# Reading a helical target, one substitution at a time

The target is a bacterial plasmid stabilization protein, possibly just one domain of it. The binder is an antibody Fv, a heavy-chain and a light-chain variable domain, numbered here straight along each chain.

Target sequence: MKHIIVHSEAELELWQAVEYYEAKRVGLGLNLEQEVSHALADIQEAPDRWPKRSYGTICRLLRRFPYAIYYLEVQDVTWVVAVAHTSRRPYYWRNRMKSNI

Starting design: VH: DVQLQESGPSLVKPSQTLSLTCSVTGDSISSNSWSWIRKFPGNRLEYMGYVLTIGLAYYNPSLKSRISITRDTSKNQYYLDLNSVTTEDTATYYCANFSQGYWGQGTLVTVSA VL: DIVLTQSPATLSVTPGNSVSLSCRASQSVDGNLHWYQQKSHESPRLLIKAASELESGIPSRFSGSGSGTDFTLSINSVETEDFGMYFCQQRGSMNRTFGGGTKLEIK

In silico complex, binder last:
Amino acid sequence: MKHIIVHSEAELELWQAVEYYEAKRVGLGLNLEQEVSHALADIQEAPDRWPKRSYGTICRLLRRFPYAIYYLEVQDVTWVVAVAHTSRRPYYWRNRMKSNI
Amino acid sequence: DVQLQESGPSLVKPSQTLSLTCSVTGDSISSNSWSWIRKFPGNRLEYMGYVLTIGLAYYNPSLKSRISITRDTSKNQYYLDLNSVTTEDTATYYCANFSQGYWGQGTLVTVSA
Amino acid sequence: DIVLTQSPATLSVTPGNSVSLSCRASQSVDGNLHWYQQKSHESPRLLIKAASELESGIPSRFSGSGSGTDFTLSINSVETEDFGMYFCQQRGSMNRTFGGGTKLEIK
Repeated sequence: MKHIIVHSEAELELWQAVEYYEAKRVGLGLNLEQEVSHALADIQEAPDRWPKRSYGTICRLLRRFPYAIYYLEVQDVTWVVAVAHTSRRPYYWRNRMKSNI
Repeated sequence: DVQLQESGPSLVKPSQTLSLTCSVTGDSISSNSWSWIRKFPGNRLEYMGYVLTIGLAYYNPSLKSRISITRDTSKNQYYLDLNSVTTEDTATYYCANFSQGYWGQGTLVTVSA
Repeated sequence: DIVLTQSPATLSVTPGNSVSLSCRASQSVDGNLHWYQQKSHESPRLLIKAASELESGIPSRFSGSGSGTDFTLSINSVETEDFGMYFCQQRGSMNRTFGGGTKLEIK
């Protein structure tokens, strides 16, 4: 089973999304976070199930929230590069993939 | 139903690391998010941060250089580490769930030479 | 950070009378204001969530109102078990903050 590593900017995006929805309604931020956790577990189980995108990334769209998880499979690591709101410009996170792991 | 219990030392010397454990019963720690709050002498409460179900933690900016919140899902526990403490960190420390509807009983930690 | 100002700092009341506690935010938190009770030697207890939603198991003599920046916790016919500290908390910003508290004491 591969390790999941989350890019620091993707961590910030997740935190901002959780707090945004929690401010909308008590418990809604937790619901978003739980859906992300479930999605990451599914990715670890079957990493190639989801659509591939440019730059070698794979995309998982959340069901109840307008967010997508973008990730790479590198050796023994699943590297989450973005937790992206679906209204943002495509591939705005592409420069995050320049880091050497 | 859900119960939380803090444990750890009651006395810590300045410059050391304050380490506390929260033991959770009645819920799986991996299915929720969990927080730490402290209450200073004089009744001032401070939200310290929380750890998500995926194990990532978010911290109050005033503490981010010194704080770590981690967990051990096999023990159903999560932890607070606060580095480089001073007497100003003397407080009662509480664990709580994400919605803060369930709290531990609190543990007083005194920072003193 | 959003500063919450609670008033009065201390409120003395005879059991059976009704009281109102104030919490004012430095900027709008919409309805994301929560109330806690803390009695001596106990942990905080959530009373009201989202300004006006009574938490399960809390007596109906407690109620909350307000939105934006001005919020009120009301206790109808105060009972002896109600004495203690009351705190408001906002979750309308990324950094959750608490008010300084109101002490409810017997007159």

The antibody sits mostly on helical surface, and its heavy chain carries much of the contact. In CDR-H2, Tyr50 hydrogen-bonds to and packs on the target's Trp15 and Glu19, while Leu52 lies against target Leu14 and Glu33. Thr53 hydrogen-bonds to target Glu33, Ile54 reaches target Ser37 and Leu40, and Leu56 covers target Val6 and Glu11. The Tyr58 side chain hydrogen-bonds to the backbone of target Glu11 and Trp15. In CDR-H3, Phe98 packs on target Glu22 and Leu30. The light chain adds Asn32 at target Ala23 and Met94 against target Trp15 and Gln16.

Structures and binding effects alike come from a prediction model and its interface scoring; nothing here was measured. Each round tests substitutions on the best design so far, called the parent.

## Round 1: heavy-chain Y58E

In CDR-H2, Y58E has essentially no predicted effect, and the parent stays as it is. Tyr58 hydrogen-bonds through its side chain to the backbone of target Glu11 and Trp15. Glu58 still packs on both residues but loses those hydrogen bonds and puts a negative charge close to target Glu11. That repulsion should cost something; small gains nearby, such as heavy-chain Asn32 now packing on target Leu30, may offset it.

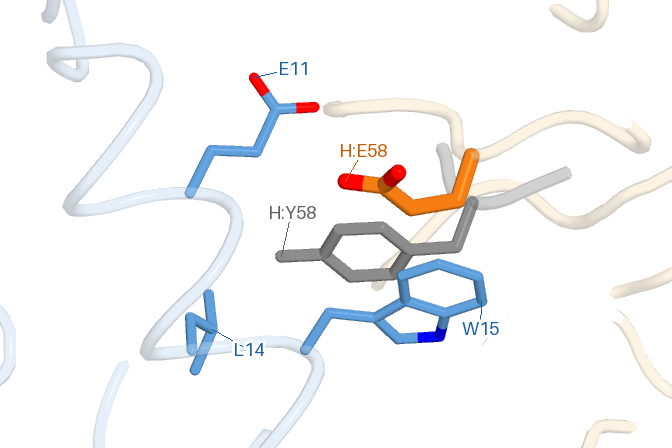
Heavy-chain Y58E, with the old side chain in gray, the new one in orange, and target residues Glu11, Leu14 and Trp15 in blue. These views use one predicted model apiece and draw its polar contacts as dashes; the text goes by what most predictions agree on, which may be fewer bonds.

## Round 2: heavy-chain S31L + N32Y

This CDR-H1 pair, S31L + N32Y, is predicted to impair binding severely, so the parent is kept. Before the change, the backbone of Ser31 hydrogen-bonds to target Gln34, and Asn32 only grazes target Leu30. The model finds no reliable placement for the variant, so there are no new contacts to interpret. Both replacements are much bulkier, which may be hard to fit here, but the pair does not show which one matters.

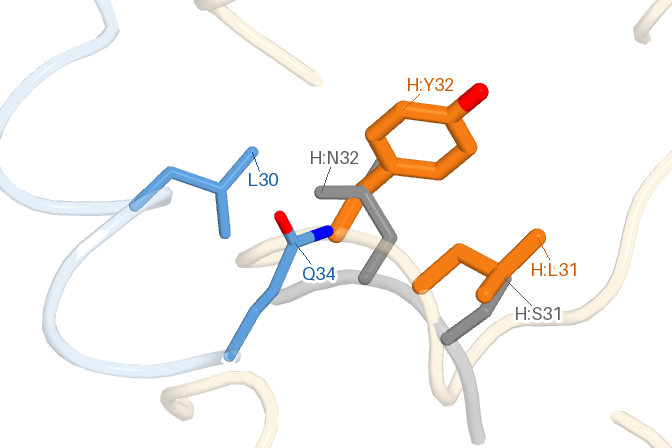
Heavy-chain S31L + N32Y laid onto the parent's pose, near target residues Leu30 and Gln34.

## Round 3: heavy-chain L52M + Y58R

Two CDR-H2 substitutions, L52M + Y58R, bring a predicted gain and become part of the new parent. Met52 keeps Leu52's packing on target Leu14 and Glu33 and adds target Trp15. Arg58 gives up the hydrogen bonds of Tyr58 and its packing on target Glu11, but stays against target Trp15. Met's longer hydrophobic side chain plausibly helps it cover more of this surface. The two changes arrive together, so neither can claim the gain.

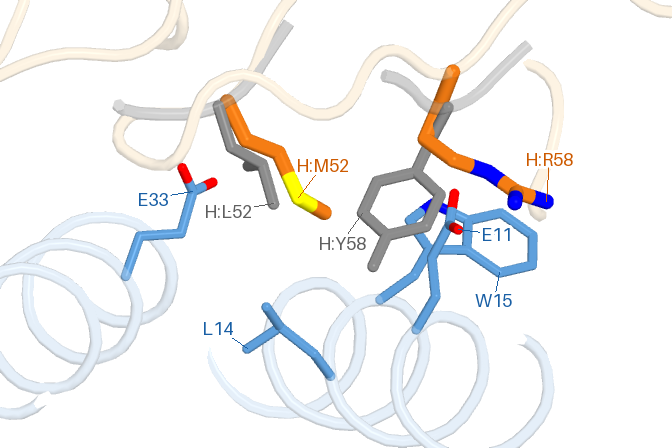
Heavy-chain L52M + Y58R beside target residues Glu11, Leu14, Trp15 and Glu33.

## Round 4: heavy-chain S31G + M52L

S31G in CDR-H1 and M52L in CDR-H2 are together computed to be strongly unfavorable, and the parent stands. Leu52 touches the same target residues as Met52: Leu14, Trp15 and Glu33. Gly31 loses the backbone hydrogen bond that Ser31 makes to target Gln34, and heavy-chain Tyr50 loses its hydrogen bond to target Trp15. Glycine may loosen the loop, but these modest contact changes do not fully explain so large a drop.

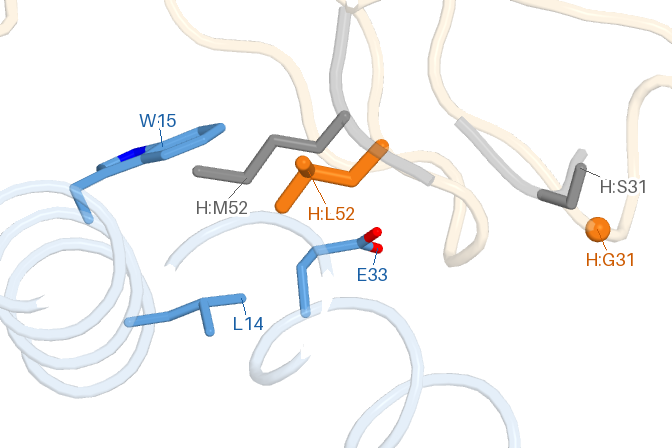
Heavy-chain S31G + M52L, with target residues Leu14, Trp15 and Glu33.

## Round 5: heavy-chain S33G

By the score, S33G in CDR-H1 is on a par with the parent, which is retained. Ser33 hydrogen-bonds to target Glu33; Gly33 has no side chain to do so and makes only slight contact with target Leu30. Heavy-chain Tyr50 shifts its hydrogen bonding from target Trp15 and Glu19 to target Glu33. That substitute partner for the acidic residue may be why the loss goes unpunished.

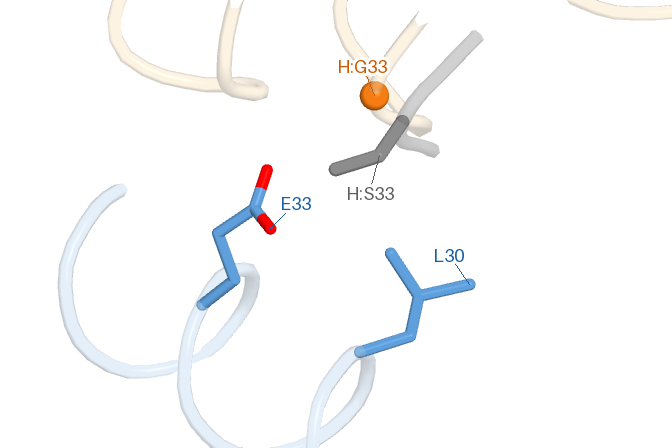
Heavy-chain S33G near target residues Leu30 and Glu33.

## Round 6: light-chain R96K

In CDR-L3, R96K is far inferior by the score, and the parent is unchanged. Arg96 makes only marginal contact with target Glu22, and Lys96 makes no lasting contact at all. The whole pose shifts: the heavy chain loses the Ser31 backbone hydrogen bond to target Gln34, Asn32's packing on target Leu30, and Tyr50's hydrogen bond to target Trp15. Both side chains are positively charged, so charge alone cannot be the reason, and the direct contacts leave the size of the effect unexplained.

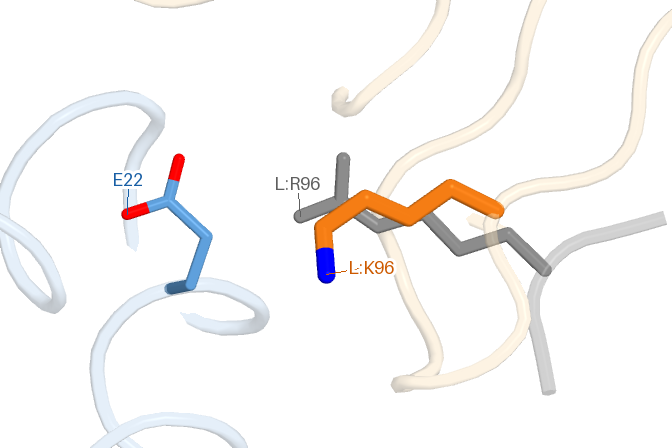
Light-chain R96K beside target residue Glu22.

## Round 7: heavy-chain S33H + F98N

The combination of S33H in CDR-H1 and F98N in CDR-H3 gives a predicted loss, and the parent carries on. His33 keeps a hydrogen bond to target Glu33 and also packs on it and on target Leu30. Asn98 hydrogen-bonds to target Glu22, but Phe98's packing on target Val18 and Glu22 is gone. Giving up a large aromatic side chain beside a hydrophobic valine is a plausible cost, although the pair does not isolate it.

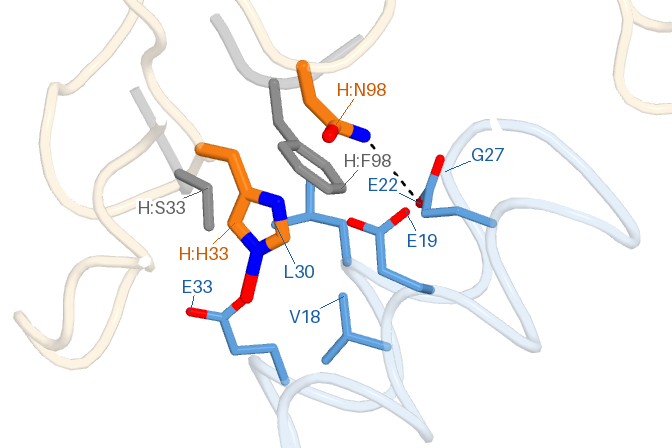
Heavy-chain S33H + F98N, with target residues Val18, Glu19, Glu22, Gly27, Leu30 and Glu33.

## Round 8: heavy-chain N32Y + L56H

Joining N32Y in CDR-H1 with L56H in CDR-H2 is predicted to impair binding badly; the parent remains. There, Asn32 packs on target Leu30, and Leu56 packs on target Val6 and Glu11. The variant has no dependable modelled pose, so its own contacts cannot be read. Histidine is more polar than leucine and may suit target Val6 less well, but Tyr32 could equally be at fault.

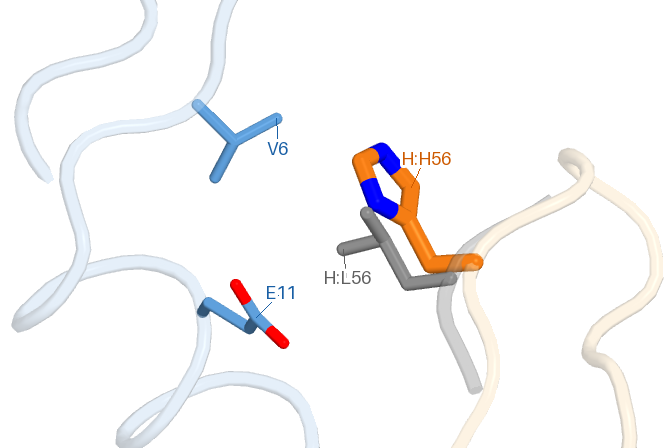
Heavy-chain L56H laid onto the parent's pose, near target residues Val6 and Glu11.

## Round 9: heavy-chain A57H + light-chain N32I

A57H in heavy-chain CDR-H2, paired with N32I in light-chain CDR-L1, has a strongly negative predicted effect, leaving the parent in place. At the two sites little changes: residue 57 still just brushes target Glu11, and light-chain residue 32 still packs on target Ala23. Elsewhere, heavy-chain Tyr50 loses its hydrogen bond to target Glu19 and Ile54 its packing on target Leu14, while light-chain Arg96 gains a salt bridge with target Glu19. These contacts do not account for the scale of the loss.

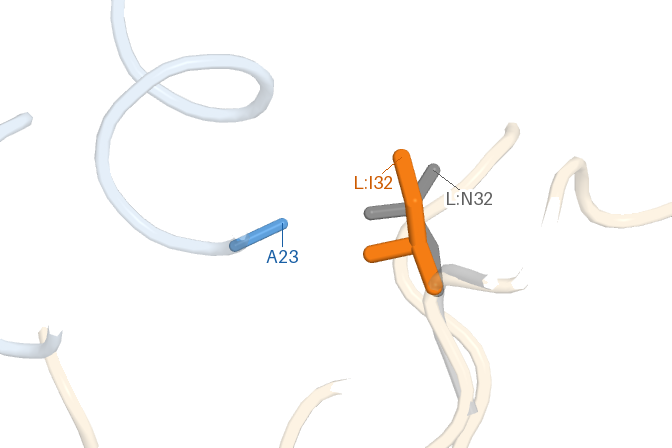
Light-chain N32I at target residue Ala23, with the old binder laid onto the new pose.

## Round 10: heavy-chain T53Y + light-chain K49R

T53Y in heavy-chain CDR-H2 and K49R in the light-chain framework are together far inferior to the parent, which is kept. Thr53 packs on target Glu33 and hydrogen-bonds to it through both backbone and side chain; Tyr53 packs on target Ser37 instead. Arg49 keeps Lys49's packing on target Val26 and adds side-chain hydrogen bonds to the backbone of target Glu22 and Ala23. Heavy-chain Tyr50 loses its hydrogen bonds to target Trp15 and Glu19. Tyrosine's bulk may disturb the loop, though the pairing leaves this unproven.

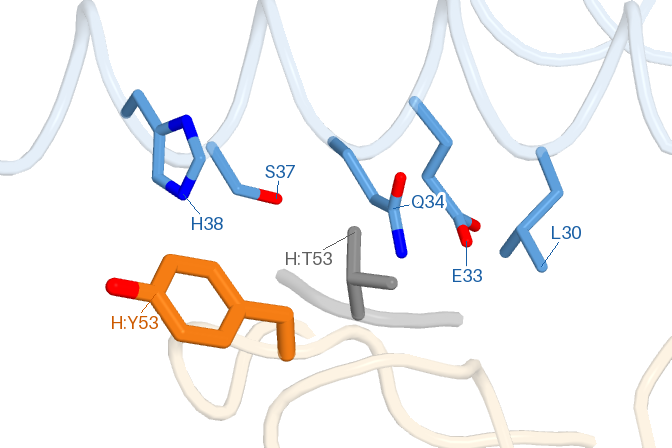
Heavy-chain T53Y among target residues Leu30, Glu33, Gln34, Ser37 and His38.

## Round 11: heavy-chain S33E + R58Y

With S33E in CDR-H1 and R58Y in CDR-H2, the model computes a large loss, and the parent holds. In it, Ser33 hydrogen-bonds to target Glu33 and Arg58 packs on target Trp15. No trustworthy pose emerges for the variant. A negatively charged Glu33 on the heavy chain would face the target's own Glu33, and like charges repel; still, R58Y changes at the same time and may share the blame.

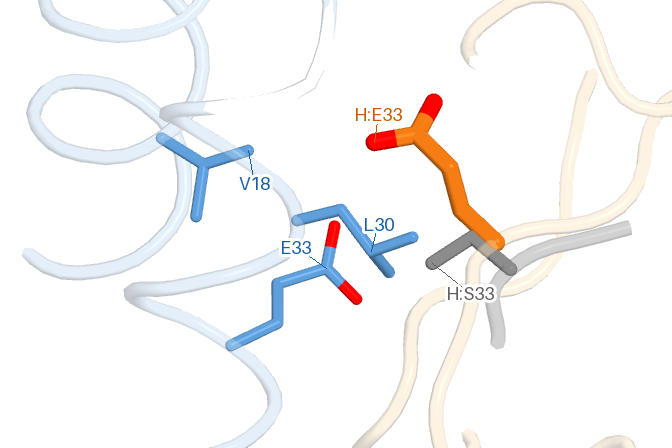
Heavy-chain S33E laid onto the parent's pose, near target residues Val18, Leu30 and Glu33.

## Round 12: heavy-chain N32G + light-chain R91G

Placing glycine at both sites, N32G in heavy-chain CDR-H1 and R91G in light-chain CDR-L3, is computed to be very unfavorable, so the parent persists. Heavy-chain Asn32 packs on target Leu30, whereas light-chain Arg91 scarcely meets target Val26. The variant's placement is too uncertain to compare contacts. Glycine removes both side chains and may make the loops more flexible, but the two effects cannot be separated.

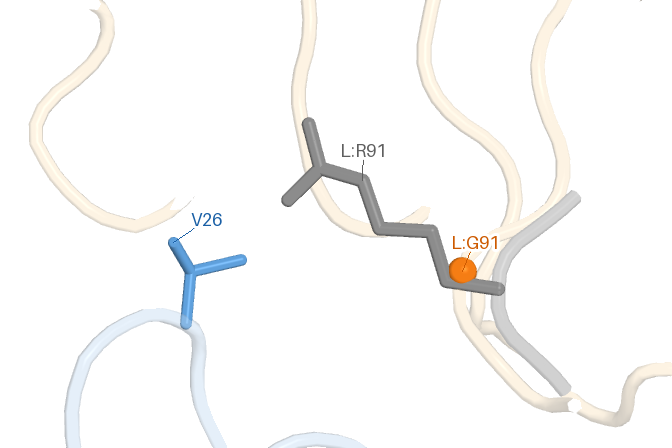
Light-chain R91G laid onto the parent's pose, near target residue Val26.

## Round 13: light-chain G31D

G31D in CDR-L1 is predicted to be neutral, and the parent is not replaced. Gly31 has no stable contact with the target, and Asp31 does little more than skim target Ala23. A site this peripheral probably has little influence on the interface.

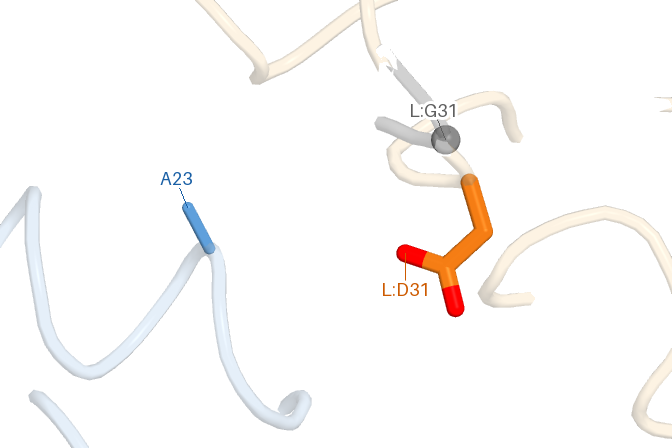
Light-chain G31D near target residue Ala23.

## Round 14: heavy-chain S33Y

On its own, S33Y in CDR-H1 produces a large predicted loss, and the parent is retained. Ser33 is small and hydrogen-bonds to target Glu33. Tyr33 leaves the model without a convincing pose, so its contacts say nothing. Size is the likely problem, since glycine is tolerated at this same position.

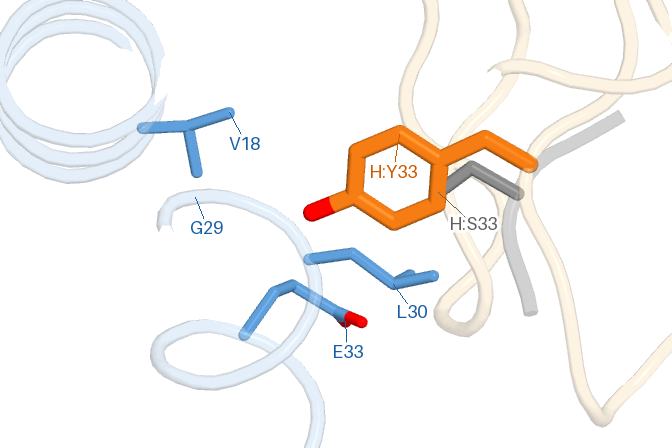
Heavy-chain S33Y, with target residues Val18, Gly29, Leu30 and Glu33.

## Round 15: heavy-chain Y50L

Y50L in CDR-H2 is inferior by the score, and the parent stays. Leu50 still packs on target Trp15 but loses Tyr50's hydrogen bonds to target Trp15 and Glu19. Ser33's hydrogen bond to target Glu33 and Phe98's packing on target Glu22 disappear as well. The light chain partly responds, with the Asn32 side chain hydrogen-bonding to the backbone of target Glu22. Leucine has no polar group to replace the tyrosine hydroxyl, which plausibly explains the loss.

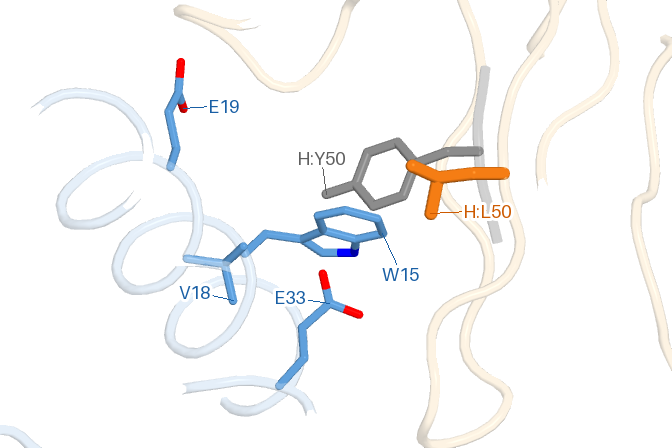
Heavy-chain Y50L beside target residues Trp15, Val18, Glu19 and Glu33.

## Round 16: heavy-chain T53I

T53I in CDR-H2 is predicted to improve binding and enters the new parent. Ile53 keeps the backbone hydrogen bond to target Glu33 and gives up the side-chain one. In return, it packs on target Leu30 and Gln34 as well as Glu33. A larger hydrophobic side chain against target Leu30 is a reasonable explanation, and here the substitution stands alone.

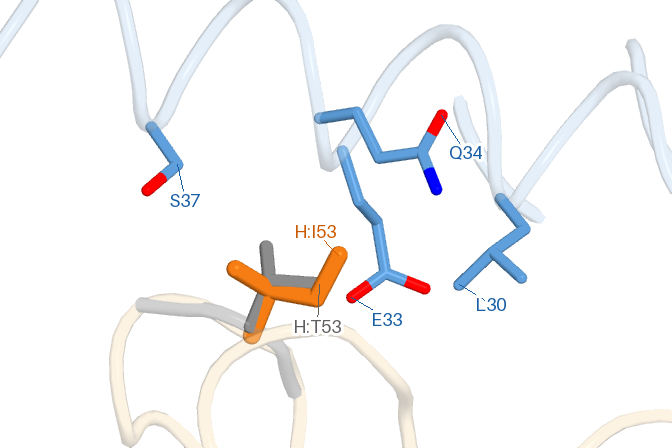
Heavy-chain T53I among target residues Leu30, Glu33, Gln34 and Ser37.

## Round 17: heavy-chain L56N

L56N in CDR-H2 carries a predicted loss, so the parent with Ile53 is kept. Asn56 hydrogen-bonds to target Glu11 and still packs on it, but no longer covers target Val6. Neighboring Ile54 also loses its packing on target Leu40. The new polar contact apparently does not repay the lost hydrophobic cover.

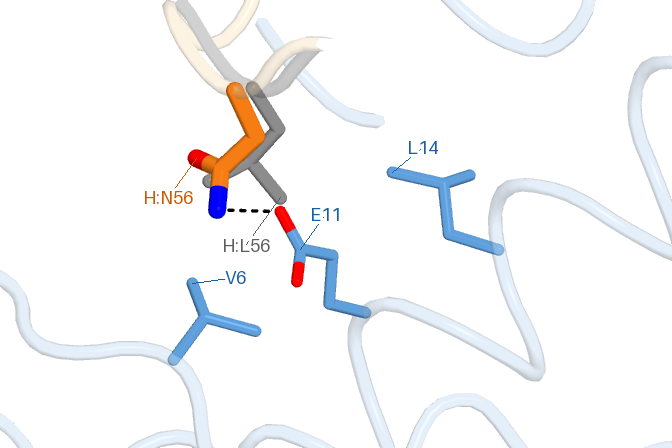
Heavy-chain L56N near target residues Val6, Glu11 and Leu14.

## The best design

The overall best is the starting antibody with L52M + T53I + Y58R, all in heavy-chain CDR-H2. It is predicted to be far superior to the start, with a confidently modelled interface.

Final design: VH: DVQLQESGPSLVKPSQTLSLTCSVTGDSISSNSWSWIRKFPGNRLEYMGYVMIIGLARYNPSLKSRISITRDTSKNQYYLDLNSVTTEDTATYYCANFSQGYWGQGTLVTVSA VL: DIVLTQSPATLSVTPGNSVSLSCRASQSVDGNLHWYQQKSHESPRLLIKAASELESGIPSRFSGSGSGTDFTLSINSVETEDFGMYFCQQRGSMNRTFGGGTKLEIK

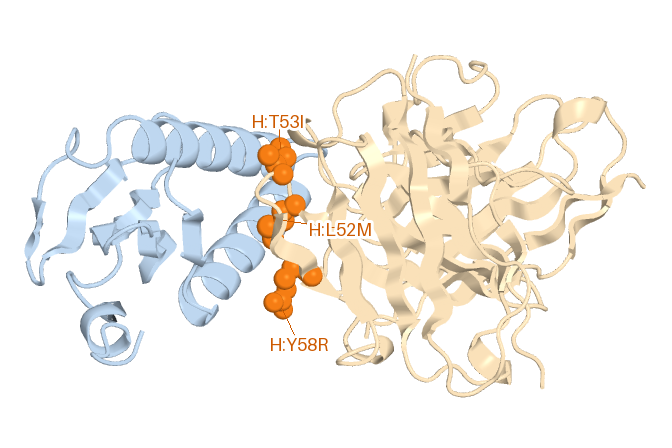
The whole final complex, with the target in pale blue, the binder in pale orange, and the side chains that differ from the start as orange spheres.

## What this target wants from a binder

The predictions favor a heavy-chain CDR-H2 that lays hydrophobic side chains along the helices. Position 53 gives the clearest lesson: isoleucine, tested alone, gains by packing on target Leu30 while its backbone holds target Glu33. Tyrosine there fares badly, though only alongside a light-chain change. Leucine at 56 should stay, because asparagine alone loses the cover over target Val6. Tyrosine at 50 is worth keeping for combining packing on target Trp15 with hydrogen bonding to target Glu19.

Met52 and Arg58 look favorable, but they arrived together, and later reversals were each tested with another change. Their separate contributions remain open.

Heavy-chain position 33 favors a small residue: serine and glycine score alike, whereas tyrosine is strongly disfavored. Glutamate there also risks repelling target Glu33. Phenylalanine at 98 suits the surface around target Val18 and Leu30, although its replacement was tested only in a pair. Asparagine at heavy-chain 32 is the cautious choice, since every pair that altered it fell sharply.

On the light chain, Arg96 is best left alone, even though its contacts do not explain why, while position 31 appears permissive. Overall, the predictions advise against bulk at heavy-chain 33 and against trading hydrophobic cover for a lone polar contact.